# Fitting a nanobody to a bacterial DUF4258 protein

How do you cover an oily patch that has charges at its edges? This site on a bacterial DUF4258 domain-containing protein presents phenylalanine, leucine and isoleucine side chains on helices and loops, flanked by arginines. A binder has to fit that uneven surface while leaving polar groups with either a partner or access to water.

The structures and binding effects described here may be plausible, but all are computed, not measured.

The target sequence: MADIIFTQHALQRMSQRGFHRTDVFLALAIGKKIYAEGTLFVFLGKRCLTGFGNLAERLEGLTLVMEPKTNTLLTVYRNRRRPENIRHKERRFRRFTMKYKLLN

The starting nanobody: QVQLQESGGGSVQPGGSLTLSCAASGYTSGLTFSGWFRQAPGKENEGVAAILIQIGYTTYADSVKGRFTISRDNAKDTVYLRMNSLKPEDTAIYYCASVRSPFFLADNEFYWGQGTQVTVSS

The predicted pose of the binder on its target:
Amino acid sequence: MADIIFTQHALQRMSQRGFHRTDVFLALAIGKKIYAEGTLFVFLGKRCLTGFGNLAERLEGLTLVMEPKTNTLLTVYRNRRRPENIRHKERRFRRFTMKYKLLN
Amino acid sequence: QVQLQESGGGSVQPGGSLTLSCAASGYTSGLTFSGWFRQAPGKENEGVAAILIQIGYTTYADSVKGRFTISRDNAKDTVYLRMNSLKPEDTAIYYCASVRSPFFLADNEFYWGQGTQVTVSS
Repeated sequence: MADIIFTQHALQRMSQRGFHRTDVFLALAIGKKIYAEGTLFVFLGKRCLTGFGNLAERLEGLTLVMEPKTNTLLTVYRNRRRPENIRHKERRFRRFTMKYKLLN
Repeated sequence: QVQLQESGGGSVQPGGSLTLSCAASGYTSGLTFSGWFRQAPGKENEGVAAILIQIGYTTYADSVKGRFTISRDNAKDTVYLRMNSLKPEDTAIYYCASVRSPFFLADNEFYWGQGTQVTVSS
């Protein structure tokens, strides 16, 4: 059975931003998924978290950048903007993805 | 609607073991996520372990990796947390949560149990 691979870079970003591994799983279960050029973006917006309770504020804006073919979390960031801005970030992020190549 | 009932908490000495259960009842079809969270006095809520129900993937907080195991019995709609090598730091109220994520324009449904106390002390 395949698992979610957390890169060292992703783990470092999670630590810096206060995101936990369980938050990544929650985002995978309920987040808005945007596929762009072989990359999966998963966005936890305020709407996705309606009814989650006191923890929603900590999670709002969590954005996963994933390589779906390998189940690999490349990085995370917090984006409180609308999902269409993710596509613009996806283009800039793809230029930077070569810098943050997966370290398994 | 879904109701979650935790059980299996209690007091144990350091190094001991407990298994928590989270039984889901009601309309349980379509649950996609279950997880265990804990809160100790004066501390923020911490995600302990989670399972993606449809594909069976699991993850753990670093503080519990190798000691705790999350699993699910799909026939019983029950999620378990087996806790081995318990430490005083594991003392907390443990809550299970489950989520239904609809396929269409409806809000996610979040369900929380009432919590079960785990106390690890000499």

Residues are numbered sequentially along each chain, not by an antibody scheme. Each trial mutates the working design, the best so far, and is compared with it.

## 1. What does N108L do in CDR3?

The nanobody's Asn108 rests against target Ile30 and hydrogen-bonds to the backbone of Cys48. Leucine here is expected to reduce affinity sharply, and no reliable pose emerges. Its side chain cannot make that hydrogen bond, which may contribute.

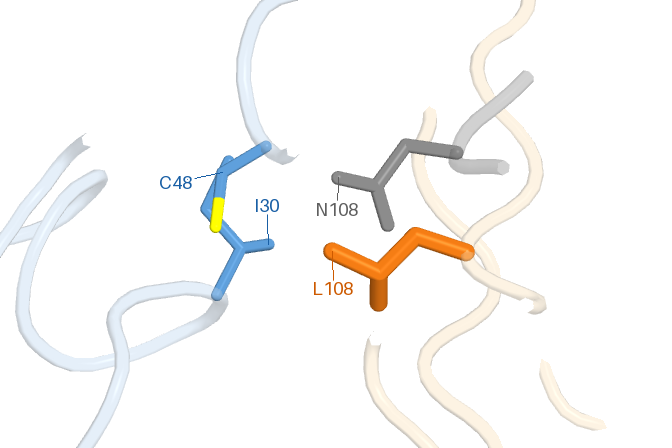
N108L beside target Ile30 and Cys48, with the old side chain gray, the new one orange and target residues blue. Only one of the repeated predictions is pictured each time, with dashes for its possible hydrogen bonds; a bond that most other predictions lack is treated as absent in the text.

## 2. How does L52A affect CDR2?

Binder Leu52 lies against Phe25, Leu28 and Ala29 on a target helix. The alanine variant comes out far behind in the prediction and cannot be placed with confidence. A methyl group probably covers too little of this hydrophobic patch.

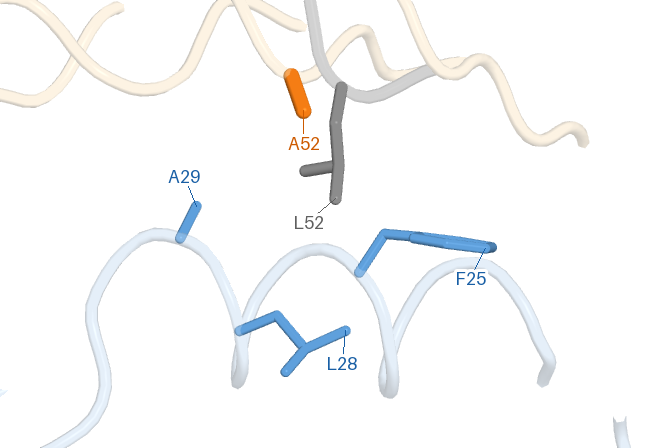
L52A with target Phe25, Leu28 and Ala29.

## 3. What happens when S101D adds a charge?

Ser101 in CDR3 only grazes target Ala29 and Ile30. With aspartate, the nanobody is much less likely to bind, by the model. Its pose is uncertain, but a carboxylate may be costly so near these nonpolar residues.

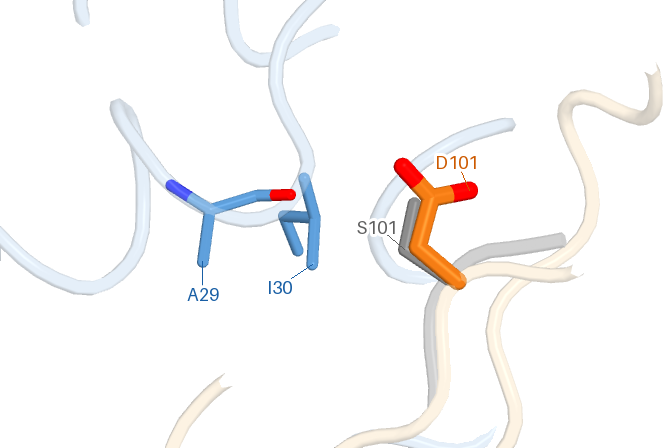
S101D laid onto the earlier design's pose, near target Ala29 and Ile30.

## 4. What do L52I and D107Y do together?

Binder Leu52 meets target Phe25, Leu28 and Ala29, while Asp107 in CDR3 just brushes target Thr50. Predicted binding falls steeply, with no dependable pose. Isoleucine branches closer to the backbone and may fit the helix poorly, though the tyrosine could equally be responsible.

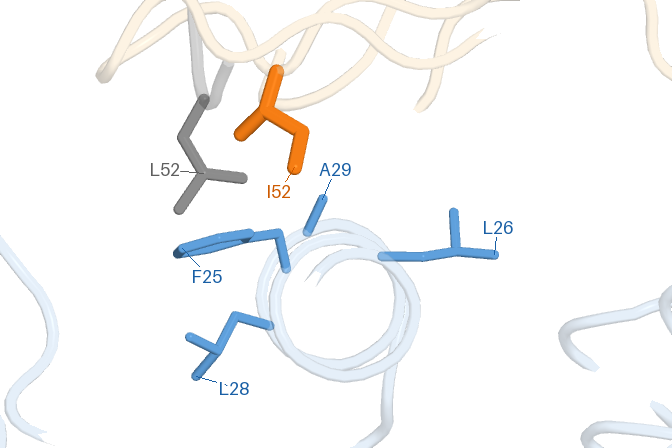
L52I with target Phe25, Leu26, Leu28 and Ala29.

## 5. How does the pair F33V and I55L fare?

Phe33 in CDR1 sits against target Phe25, Leu26 and Ala29, whereas Ile55 in CDR2 has no consistent contact. The pair lands far behind in the prediction, its placement unresolved. Losing the aromatic ring seems the likelier cause, but the mutations are not tested separately.

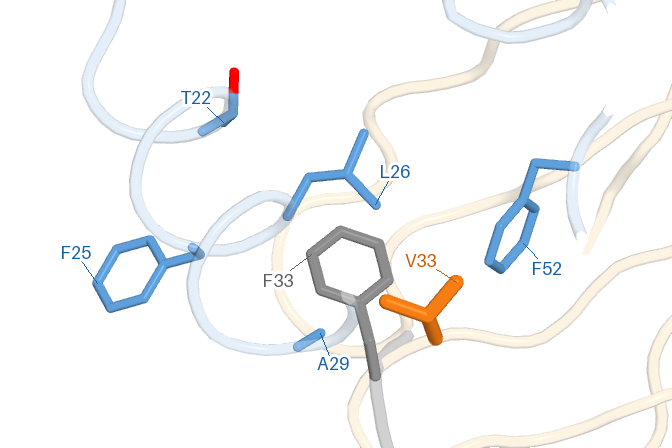
F33V among target Thr22, Phe25, Leu26, Ala29 and Phe52.

## 6. What about F33S with G56I?

Serine replaces the same binder ring over the target helix, and isoleucine replaces CDR2's Gly56, which has no regular target partner. Affinity is expected to drop heavily, and the model finds no convincing complex. Serine may leave the hydrophobic patch uncovered, or losing glycine may strain the loop.

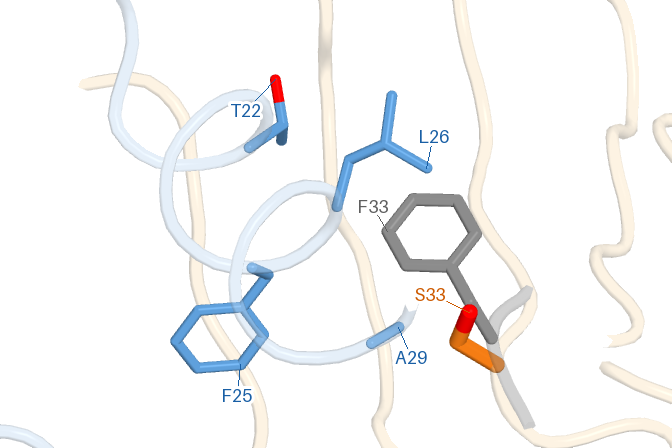
F33S laid onto the earlier design's pose, with target Thr22, Phe25, Leu26 and Ala29.

## 7. Where do F33I and A50Q lead?

Binder Phe33 shares target Phe25 with CDR2's Ala50, which also touches target Thr22. The modelled interface deteriorates severely, leaving no trustworthy pose. Isoleucine lacks the ring's flat face and glutamine may crowd the helix, so either could be at fault.

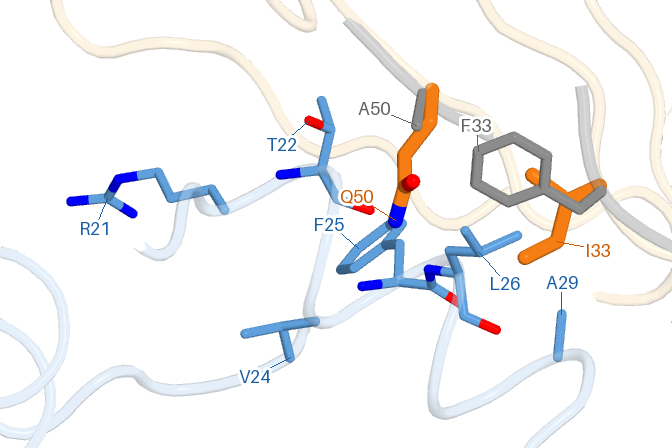
F33I and A50Q laid onto the earlier design's pose, near target Thr22, Phe25, Leu26 and Ala29.

## 8. What does F33M do alone?

Methionine offers a flexible hydrophobic chain where binder Phe33 meets target Phe25, Leu26 and Ala29. It comes out far behind in the prediction, without a settled pose. This single mutation suggests that the position needs the ring's size and shape as well as its oiliness.

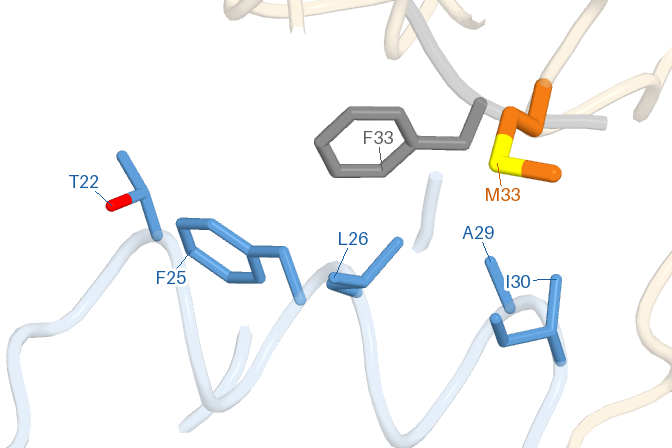
F33M with target Thr22, Phe25, Leu26, Ala29 and Ile30.

## 9. How do T59D and N108L combine?

Thr59 in CDR2 contacts target Arg21, Thr22 and Phe25, and binder Asn108 contacts target Ile30 and Cys48. The variant is far less likely to bind, by the model, and has no reliable placement. N108L alone already carries a large predicted penalty, so this shows only that aspartate does not rescue it.

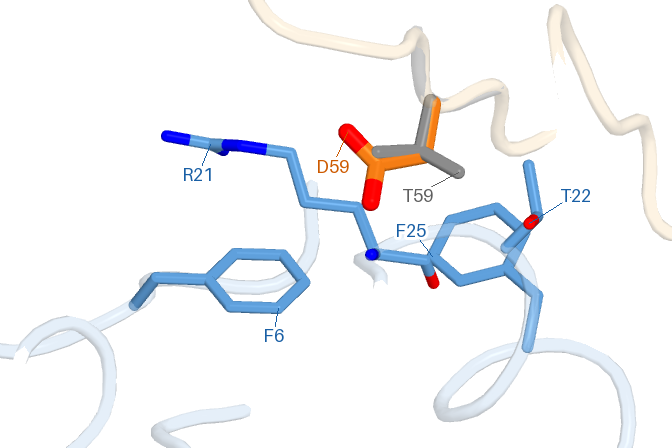
T59D laid onto the earlier design's pose, with target Phe6, Arg21, Thr22 and Phe25.

## 10. What follows from Y57S and F110P?

Tyr57 in CDR2 lies across target Ala2, Asp3, Ile4 and Phe25 and hydrogen-bonds to Asn71. Phe110 in CDR3 covers target Ile30 and the stretch from Leu49 to Phe52. Replacing both is expected to enhance affinity, and this variant succeeds the starting nanobody as the working design.

Ser57 hydrogen-bonds to the backbone of target Ala2 and still touches Phe25, while Pro110 sits against target Gly51 and Phe52. Binder Val99 gains contact with target Phe52 as binder Trp112 loses it, and binder Asn45 leaves target Leu55. Smaller side chains may let the surfaces settle together more comfortably, although neither mutation can be credited alone.

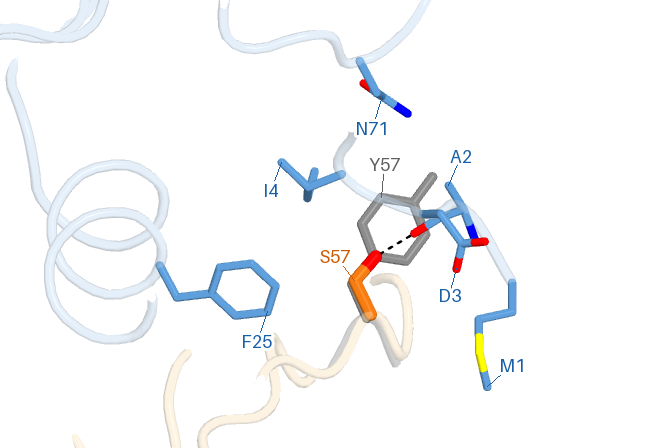
Y57S with target Ala2, Asp3, Ile4, Phe25 and Asn71.

## 11. What is the effect of L52Y with T59S?

Binder Leu52 and Thr59 both touch target Phe25, the first also reaching Leu28 and Ala29, the second Arg21 and Thr22. Computed binding suffers badly, and no clear pose remains. Tyrosine may be too bulky, or threonine's methyl group may be missed.

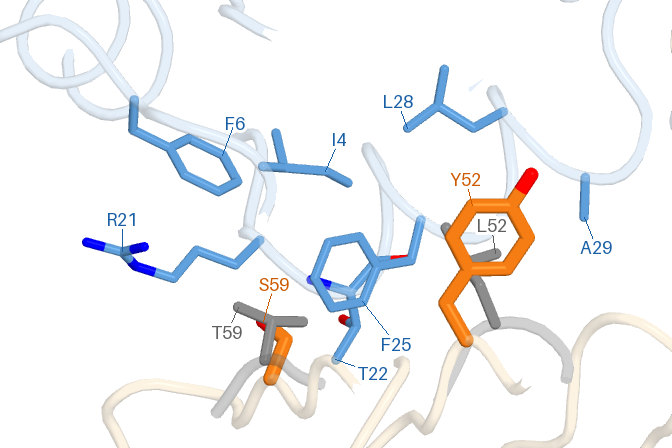
T59S and L52Y near target Arg21, Thr22, Phe25, Leu28 and Ala29.

## 12. How does CDR3 respond to D107E and N108P?

In the working design, Asp107 has no persistent contact and Asn108 only skims target Phe52. The modelled interface improves, and both mutations are carried forward.

Glu107 forms a salt bridge with target Arg47, and Pro108 nestles against target Ile30 and Cys48. Binder Phe37 and Trp112 now meet target Leu55, and binder Ser101 hydrogen-bonds to the backbone of target Ala29. Glutamate's reach and proline's rigidity could both help. Proline restrains the backbone as the earlier leucine could not, but that leucine also displaced a hydrogen bond that is already gone here.

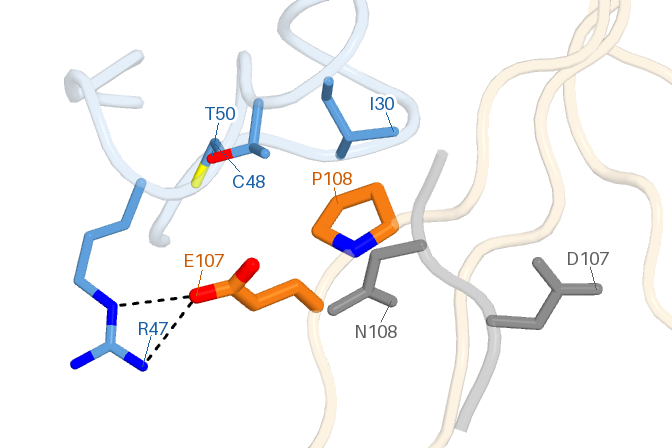
N108P and D107E with target Ile30, Arg47, Cys48 and Thr50.

## 13. What do the positive charges of F33K and E107R bring?

Binder Phe33 covers target Phe25, Leu26 and Ala29, and binder Glu107 pairs with target Arg47. These mutations are expected to reduce affinity greatly, and the complex cannot be modelled confidently. Burying lysine against a hydrophobic helix is probably expensive, while arginine gives up the salt bridge.

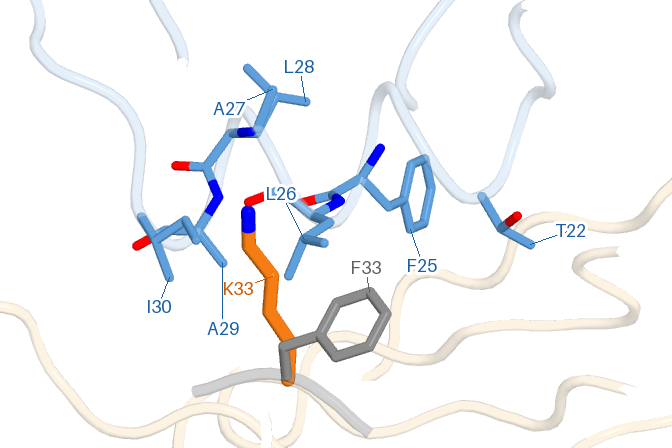
F33K laid onto the earlier design's pose, near target Phe25, Leu26, Ala29 and Ile30.

## 14. How do T59V and P110I play out?

Binder Thr59 touches target Arg21, Thr22 and Phe25, and binder Pro110 touches target Gly51 and Phe52. The variant finishes far behind in the prediction. Val59 keeps those neighbours and adds target Phe6, while Ile110 retains only Phe52. Losing threonine's hydroxyl or proline's constraint may matter, but the contacts hardly explain so large a drop.

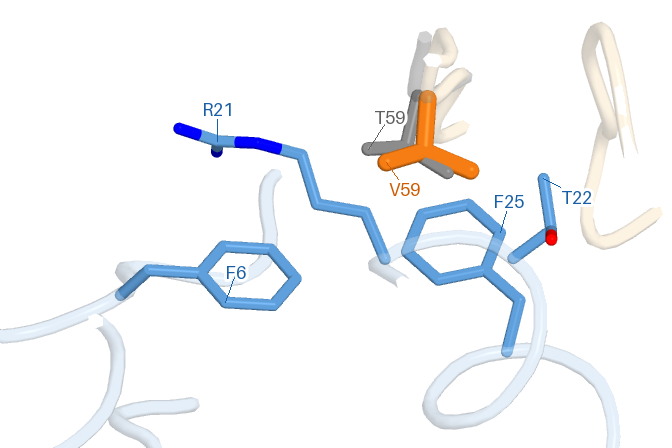
T59V with target Phe6, Arg21, Thr22 and Phe25.

## 15. What comes of E107R with P110A?

These mutations replace binder Glu107, paired with target Arg47, and binder Pro110, beside target Gly51 and Phe52. Predicted binding is about level, so the working design stays as it is.

Arg107 lies against target Arg47 without a salt bridge, and Ala110 keeps target Phe52. Unless the mutations offset each other, neither that bridge nor this proline is essential. That points toward lysine as the main problem in trial 13, and toward valine or isoleucine's bulk in trial 14.

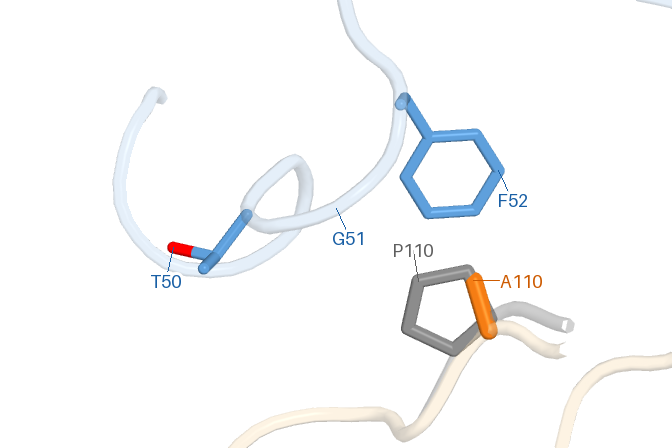
P110A with target Thr50, Gly51 and Phe52.

## 16. What does T59E do beside an arginine?

Glutamate brings a negative charge to where binder Thr59 meets target Arg21, Thr22 and Phe25. By the model, the result is much less likely to bind.

Yet Glu59 forms a salt bridge with target Arg21 and touches Phe6 and Phe25, and binder Trp112 gains a hydrogen bond to the backbone of target Gly51. The contact with target Thr22 disappears, but contacts alone do not explain the result. Stripping water from the carboxylate may cost more than the bridge returns.

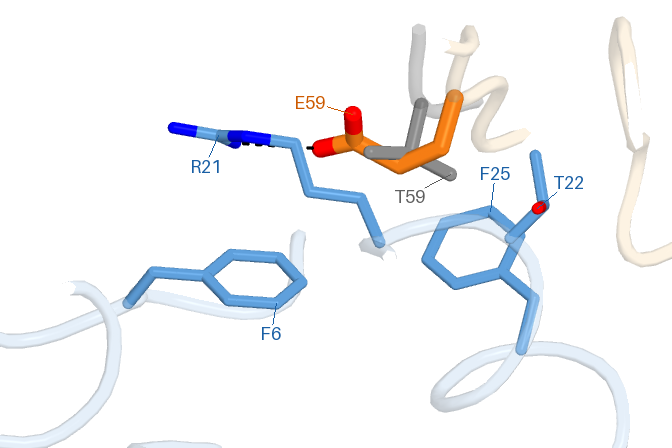
T59E with target Phe6, Arg21, Thr22 and Phe25.

## 17. How does T32V affect CDR1?

Binder Thr32 makes only glancing contact with target Ala29. Valine comes out ahead in the prediction and joins the working design. It lightly brushes target Ala29 and Ile30, while binder Val99 loses a contact with Ile30 and binder Ser101 loses its hydrogen bond to Ala29. Trading a hydroxyl for a methyl may suit this nonpolar edge, though the contacts give no clear explanation.

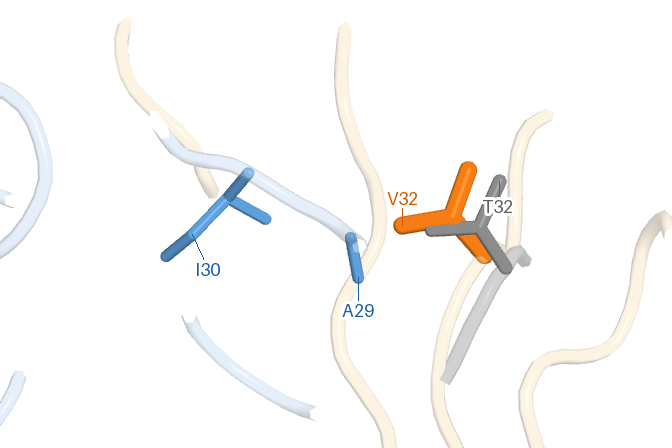
T32V with target Ala29 and Ile30.

## What this target wants from a binder

The best design combines T32V, Y57S, D107E, N108P and F110P. It comes out far ahead of the start in the prediction, with a confidently modelled interface.

Its sequence: QVQLQESGGGSVQPGGSLTLSCAASGYTSGLVFSGWFRQAPGKENEGVAAILIQIGSTTYADSVKGRFTISRDNAKDTVYLRMNSLKPEDTAIYYCASVRSPFFLAEPEPYWGQGTQVTVSS

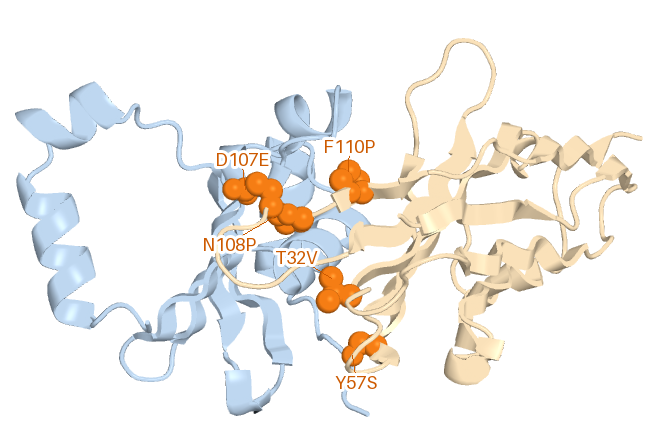
The final complex, with the target pale blue, the binder pale orange and side chains that differ from the start as orange spheres.

The predictions favor a closely fitted core over the target helix from Arg21 to Ala29. On the binder, that means an aromatic Phe33, a leucine at 52, a small Ala50 and a compact, polar Thr59. Single mutations support keeping Phe33, Leu52 and Thr59, while the case for Ala50 is less direct.

Around that core, they favor compact binder residues: Ser57 at the backbone of target Ala2, Val32 near Ala29, Pro108 against Ile30 and Cys48, and Val99 and Pro110 against Phe52. Alanine may also serve at 110.

At the charged edges, binder Asp62 pairs with target Arg21, although binder Lys65 puts a like charge nearby. Binder Glu107 ends up resting against target Arg47 without a salt bridge, and its charge appears negotiable. The predictions argue against reshaping the core, adding charge along the helix's hydrophobic face, or trading a good fit for an extra salt bridge.